# Minibinder mutations against a Xanthomonas sensor protein

The target is a two-component system sensor protein from Xanthomonas.

Target sequence: MQRLLGHISPHFTFNTLNNIRALILIDPELAREQITRFAATLRYQFTGGEEALVSVEEEMAVVRDYLGLVGMQLGKRLRYAEQVDAAALLRRVPRFCVQLLVENAIKHGLGLSSSVGDLQVGIAVQDDALHLHVRNSGRLQAGGSGGTGLANLRQRLQLSFGSRAGLELTEEGAWVVAHVWIGEGA

Starting binder sequence: MQEIIDYLNSDEFARDFNEGRISSYKLILEDGKVTMEPVFPKKPVKLPLTLEQFKAKIIDAARRLAR

The two are predicted to dock like this:
Amino acid sequence: MQRLLGHISPHFTFNTLNNIRALILIDPELAREQITRFAATLRYQFTGGEEALVSVEEEMAVVRDYLGLVGMQLGKRLRYAEQVDAAALLRRVPRFCVQLLVENAIKHGLGLSSSVGDLQVGIAVQDDALHLHVRNSGRLQAGGSGGTGLANLRQRLQLSFGSRAGLELTEEGAWVVAHVWIGEGA
Amino acid sequence: MQEIIDYLNSDEFARDFNEGRISSYKLILEDGKVTMEPVFPKKPVKLPLTLEQFKAKIIDAARRLAR
Repeated sequence: MQRLLGHISPHFTFNTLNNIRALILIDPELAREQITRFAATLRYQFTGGEEALVSVEEEMAVVRDYLGLVGMQLGKRLRYAEQVDAAALLRRVPRFCVQLLVENAIKHGLGLSSSVGDLQVGIAVQDDALHLHVRNSGRLQAGGSGGTGLANLRQRLQLSFGSRAGLELTEEGAWVVAHVWIGEGA
Repeated sequence: MQEIIDYLNSDEFARDFNEGRISSYKLILEDGKVTMEPVFPKKPVKLPLTLEQFKAKIIDAARRLAR
């Protein structure tokens, strides 16, 4: 069941629980807030089917909760920026579409180094097509295709939108860029 | 966070929004702090939401990041 849905890794779950446990002794109000965020992340994992489409707004709310949790864990090592067009908010994406891209960027760009890592999310509508860009500082691994998560996302995009949608993972200078596009039936 | 709320409640922001000079927003999370910058389009835009809806969405987004 969990293998076909967007998912929370066991590593993230363990680290999140340990961080919350430590906060109980230091800042109980923040610990309570982090529990609420973690619960929201879990609820998202368990309340929809893998084939479900969600609005960009719904997806981004969970992504931000996730980044709030990860930001607590990484501290100064995470520098995140997002730009989301208001026109994109009601557009539909596969569940976990942005979440998977963000998790991949963190795993390959930030989790491998003690230095500051940059993560950027851009979501825009251009010529009635929806464009998602998730960029991280770093390099693609040799032969990198983004692993199993991105392969599954490519398949879900094909199933939901056919040839009008796609996913491309590239290097642009010092950035790894994941680009998802979803055309509006053109 | 209070700086974001103060800006969003300003007459400047309301005027810019109502005149179509704000198409999106940029949120930046760095060292646990969130800042916000409006994004100005080359041409005026009409967004499918009210001023109050837009402000609420930005505030919600910033709060989820800043904790």

All structures and binding changes here are computed rather than measured, and reflect how a predictive model rates each variant's interface.

## Step 1: L to H at position 49

Problem: What follows from changing L to H at position 49, in a binder loop?

Solution: The mutation is predicted to be neutral. L49 only grazes target A86, whereas histidine rests against it, but that closer contact brings no evident gain. The starting sequence remains the working design.

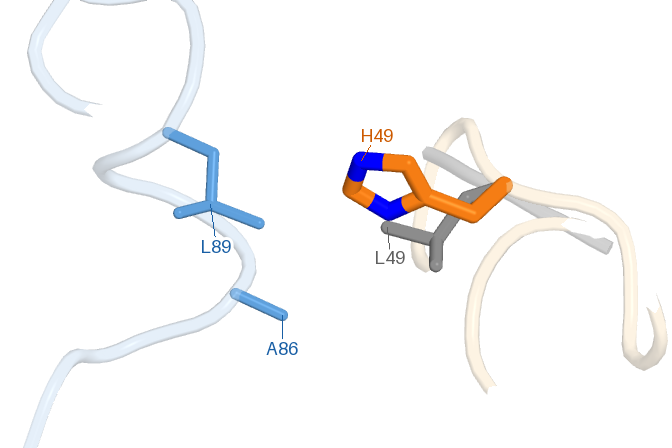
L to H at position 49, with the old side chain gray, the new one orange, and target A86 and L89 blue. These views use one predicted model apiece and draw its polar contacts as dashes; the discussion ignores those that don't recur across predictions.

## Step 2: A to Q at position 61

Problem: How does A to Q at position 61, in the binder's third helix, fare?

Solution: The predicted effect is negative, so alanine stays. Both residues sit against target R64. Elsewhere, binder S24 gains a hydrogen bond to target D85, and binder K26 meets target Q83. These gains do not explain the decline; perhaps glutamine is too long for its site.

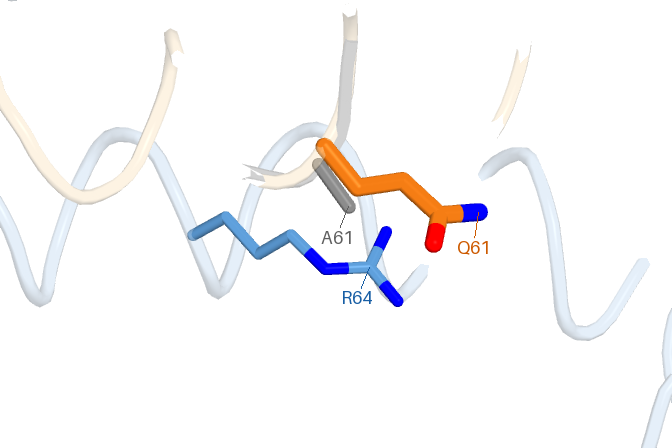
A to Q at position 61, beside target R64.

## Step 3: I to V at position 28

Problem: Does I to V at position 28, in the binder's first strand, matter?

Solution: It is predicted to be neutral. Either side chain merely brushes target Y80 and A81, so removing one carbon probably costs little. I28 is kept.

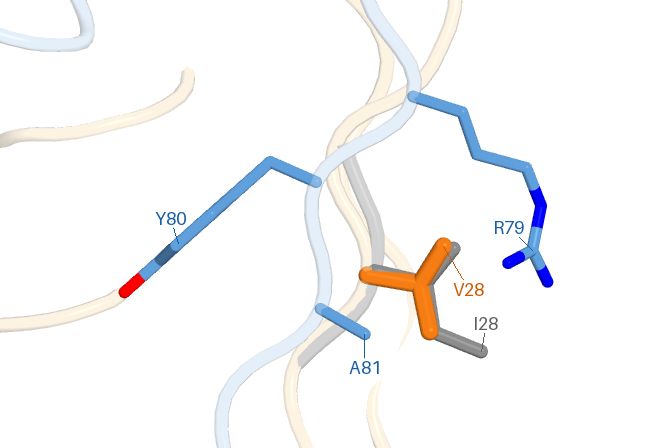
I to V at position 28, near target R79, Y80 and A81.

## Step 4: E to D at position 30

Problem: Farther along that strand, what does E to D at position 30 do?

Solution: The predicted effect is negligible, and E30 stays. The shorter aspartate still lies against target R79 but loses glutamate's salt bridge to it, suggesting that this charge pair contributes little.

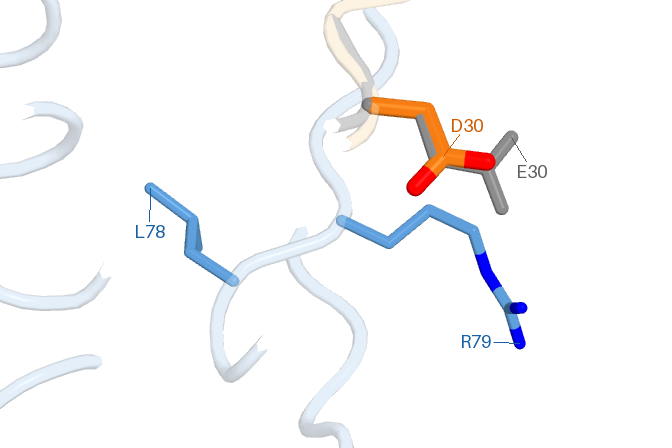
E to D at position 30, with target L78 and R79.

## Step 5: S to W at position 24

Problem: How does the first strand respond to S to W at position 24?

Solution: Predicted binding is about the same. Serine contacts target D85, while the large indole also covers target Q83, V84 and A124. The added coverage apparently offers no net advantage, and serine remains.

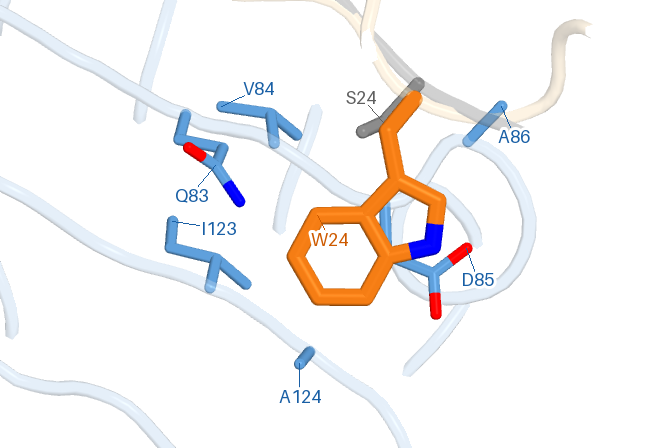
S to W at position 24, with target Q83, V84, D85 and A124.

## Step 6: S to T at position 23

Problem: What comes of S to T at position 23, one residue earlier?

Solution: This mutation is predicted to be neutral and is set aside. Both residues form a backbone hydrogen bond with target A86, an interaction that threonine's extra methyl group need not disturb.

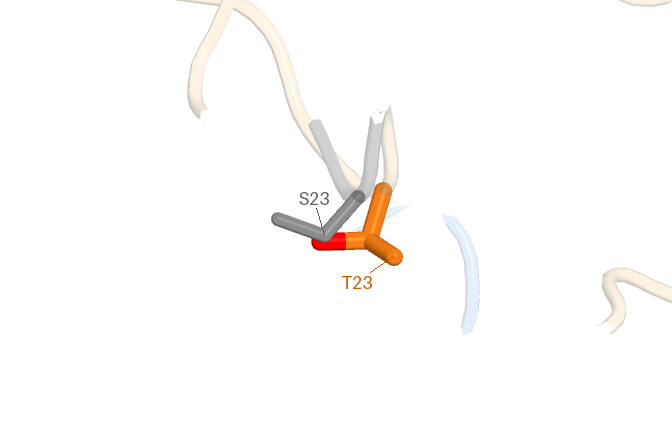
S to T at position 23 of the binder.

## Step 7: V to Y at position 39

Problem: In the binder's second strand, what is the effect of V to Y at position 39?

Solution: The complex is predicted to be about as stable as before. Tyrosine leans on target Q83 as valine does, and binder S24 gains a hydrogen bond to that glutamine. The smaller valine seems sufficient and is retained.

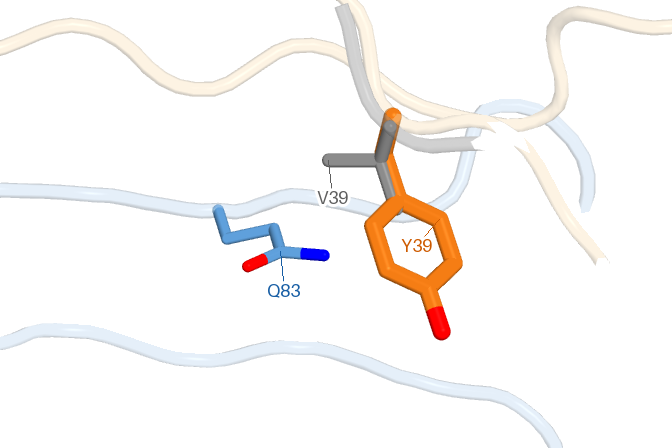
V to Y at position 39, beside target Q83.

## Step 8: S to M at position 24

Problem: How does S to M at position 24 compare with the working design?

Solution: It is predicted to be neutral, so serine stays. Flexible methionine extends the contact from target D85 to Q83 and V84, while binder R63 loses a backbone-mediated hydrogen bond with target R37. As with tryptophan, a broader footprint yields no clear benefit.

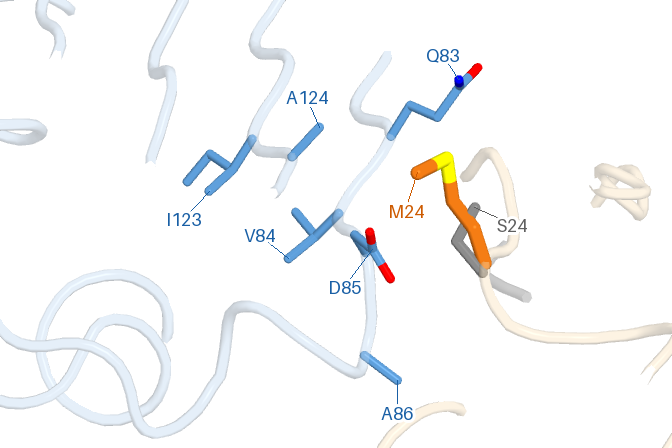
S to M at position 24, with target Q83, V84 and D85.

## Step 9: R to E at position 63

Problem: What does reversing a charge in the third helix, R to E at position 63, do?

Solution: The predicted effect is neutral. Glutamate gives up the backbone-mediated hydrogen bond with target R37 and scarcely reaches that residue, so the bond appears dispensable. The working design keeps R63.

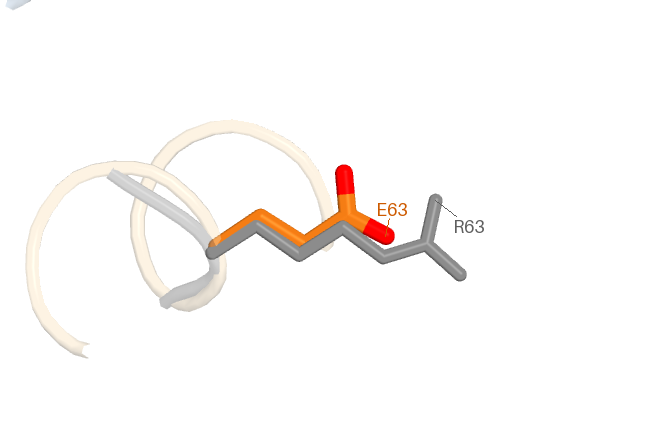
R to E at position 63 of the binder.

## Step 10: R to H at position 67

Problem: At the binder's C terminus, how does R to H at position 67 fare?

Solution: Predicted binding hardly moves, and arginine stays. R67 touches target L30, E33 and R37, forming a salt bridge with E33 but lying near the positive R37. Histidine keeps only the L30 contact, and binder L65 loses touch with target L67. Lost attraction and relieved repulsion may roughly cancel.

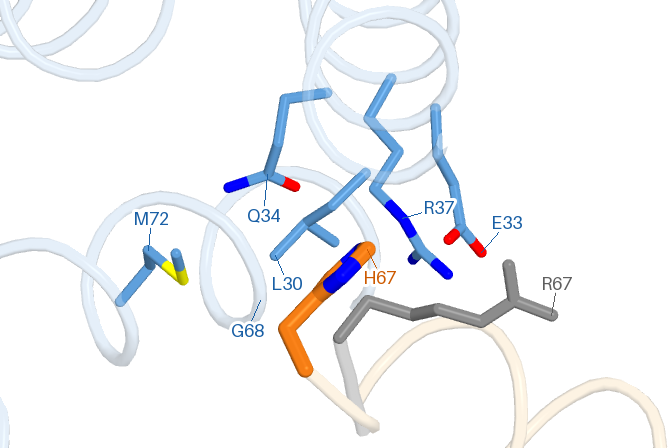
R to H at position 67, with target L30, E33 and R37.

## Step 11: L to F at position 49

Problem: What happens with L to F at position 49, in the binder loop?

Solution: The mutation is predicted to stabilize the complex and enters the working design. Where leucine just skims target A86, phenylalanine settles against target L89 and L90. Its large nonpolar ring plausibly buries a hydrophobic patch that neither leucine nor histidine engages.

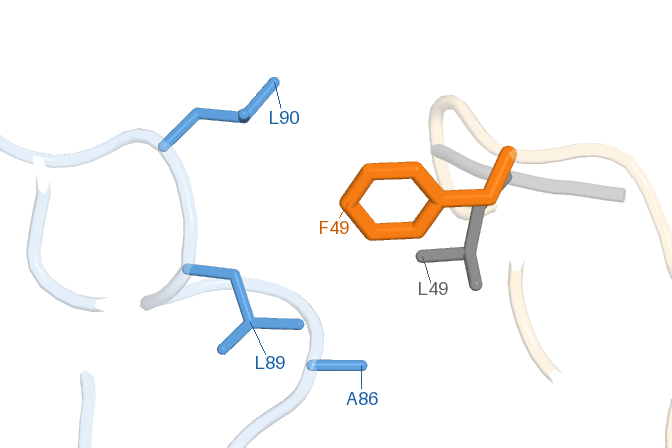
L to F at position 49, with target A86, L89 and L90.

## Step 12: Y to F at position 25

Problem: What does Y to F at position 25, removing a hydroxyl from the first strand, do?

Solution: The predicted effect is positive, and F25 is carried forward. Y25 has a hydrogen bond to target R64 and a backbone pairing with target V84. Phenylalanine shows neither and only grazes target E82, Q83 and V84. The contacts therefore do not explain the gain.

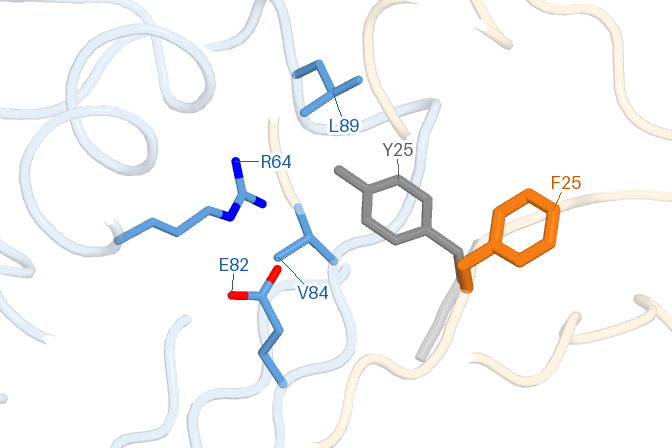
Y to F at position 25, with target R64, E82, V84 and L89.

## Step 13: K to N at position 26

Problem: Next door on the strand, how does K to N at position 26 fare?

Solution: It is predicted to be neutral. Lysine makes marginal contact with target A81 and E82, while asparagine rests on target Q83. Neither the positive charge nor the new contact seems decisive, and K26 remains.

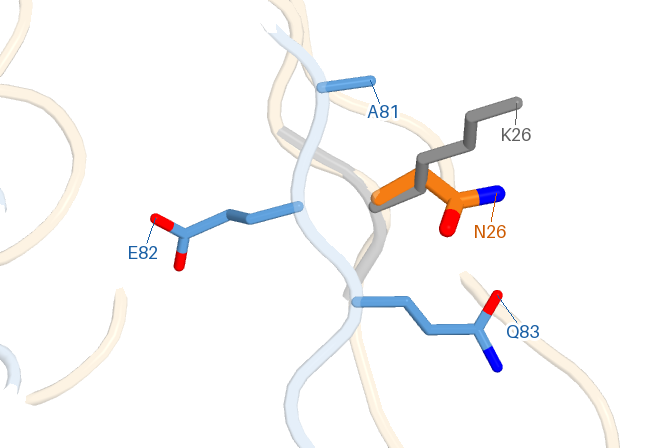
K to N at position 26, near target A81, E82 and Q83.

## Step 14: I to V at position 28

Problem: With binder F25 and F49 in place, what does I to V at position 28 do?

Solution: The predicted effect is again negligible. Both residues remain at the fringe of target Y80 and A81, consistent with a minor interface role. Isoleucine stays.

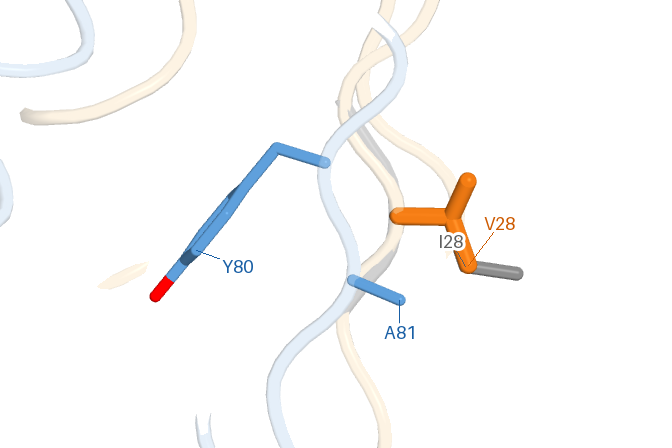
I to V at position 28, near target Y80 and A81.

## Step 15: F to I at position 49

Problem: How does the loop respond to F to I at position 49?

Solution: The mutation is predicted to be deleterious, so F49 is kept. In the working design, the ring lies against target A86, L89 and L90. Isoleucine hardly reaches A86 and L89, and a new contact between binder K57 and target L89 does not compensate. Hydrophobicity alone seems insufficient without the ring's reach.

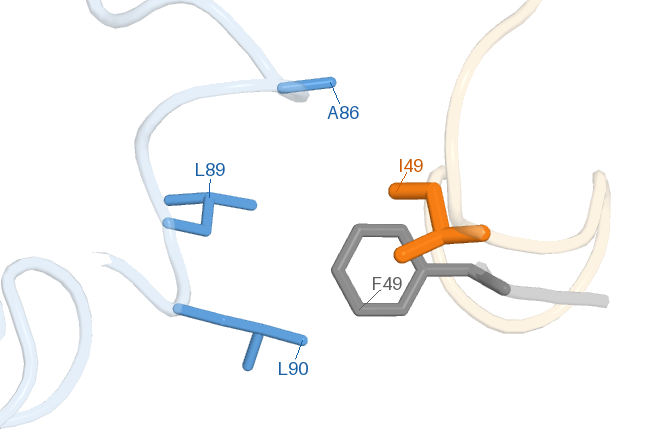
F to I at position 49, with target A86, L89 and L90.

## Step 16: A to E at position 61

Problem: In the third helix, what results from A to E at position 61?

Solution: It is predicted to destabilize the complex, and alanine stays. Glutamate keeps the contact with target R64 and adds a salt bridge to it, but also approaches the negative target E82. Repulsion may contribute, although the decline with uncharged glutamine suggests size as the shared problem.

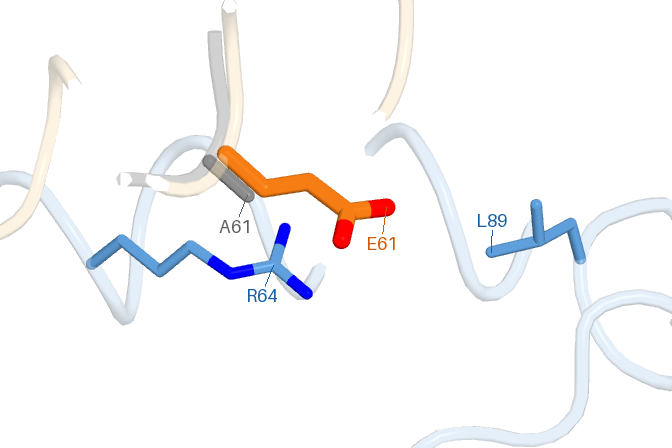
A to E at position 61, with target R64 and L89.

## Step 17: S to G at position 24

Problem: In the first strand, what results from S to G at position 24?

Solution: The mutation is predicted to be beneficial and joins the working design. Glycine gives up serine's packing against target D85, only brushing V84, D85 and A86. However, binder F25 now lies against target V84 and forms a backbone hydrogen bond with it. Glycine's flexibility may let the strands pair more closely, though tryptophan and methionine are tested only without F25 and F49.

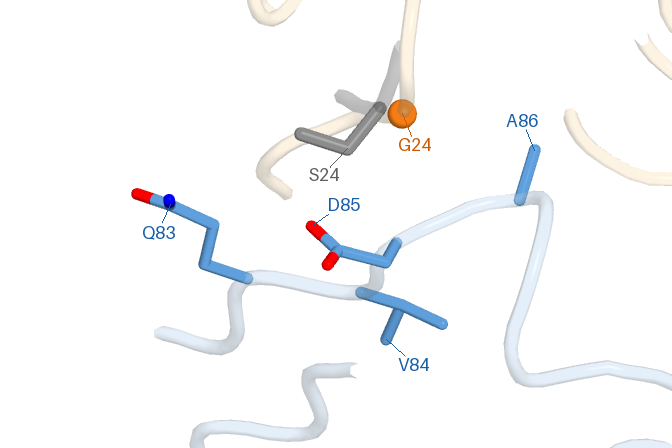
S to G at position 24, with target Q83, V84, D85 and A86.

## The resulting design

The best design combines L to F at position 49, Y to F at position 25 and S to G at position 24. Its predicted improvement over the start is large, and its interface is modelled with confidence.

Final binder sequence: MQEIIDYLNSDEFARDFNEGRISGFKLILEDGKVTMEPVFPKKPVKLPFTLEQFKAKIIDAARRLAR

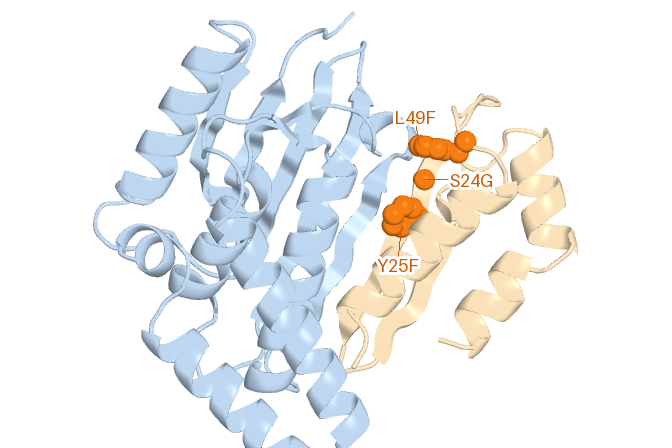
The final complex, with the target pale blue, the binder pale orange and side chains that differ from the start as orange spheres.

## What this target wants from a binder

The predictions favor a strand paired through its backbone, with binder S23, F25, L27 and L29 bonding to target A86, V84, E82 and Y80, respectively. They prefer glycine to serine at position 24 and phenylalanine to tyrosine at position 25. At position 49 they favor a large nonpolar ring that reaches target L89 and L90 and joins binder L47 and F54 around target A86.

In the modelled third helix, binder K57 and R64 form salt bridges with target E57 and D65, and binder L65 nestles against target R64, L67 and Y80, though no mutation tests these three positions. Binder position 61 does best as a small alanine facing target R64.

The predictions argue against glutamine or glutamate at position 61 and against isoleucine at position 49. They show no reward for extra bulk at positions 24 and 39, and little sensitivity to the mutations tried at positions 23, 26, 28, 30, 63 and 67.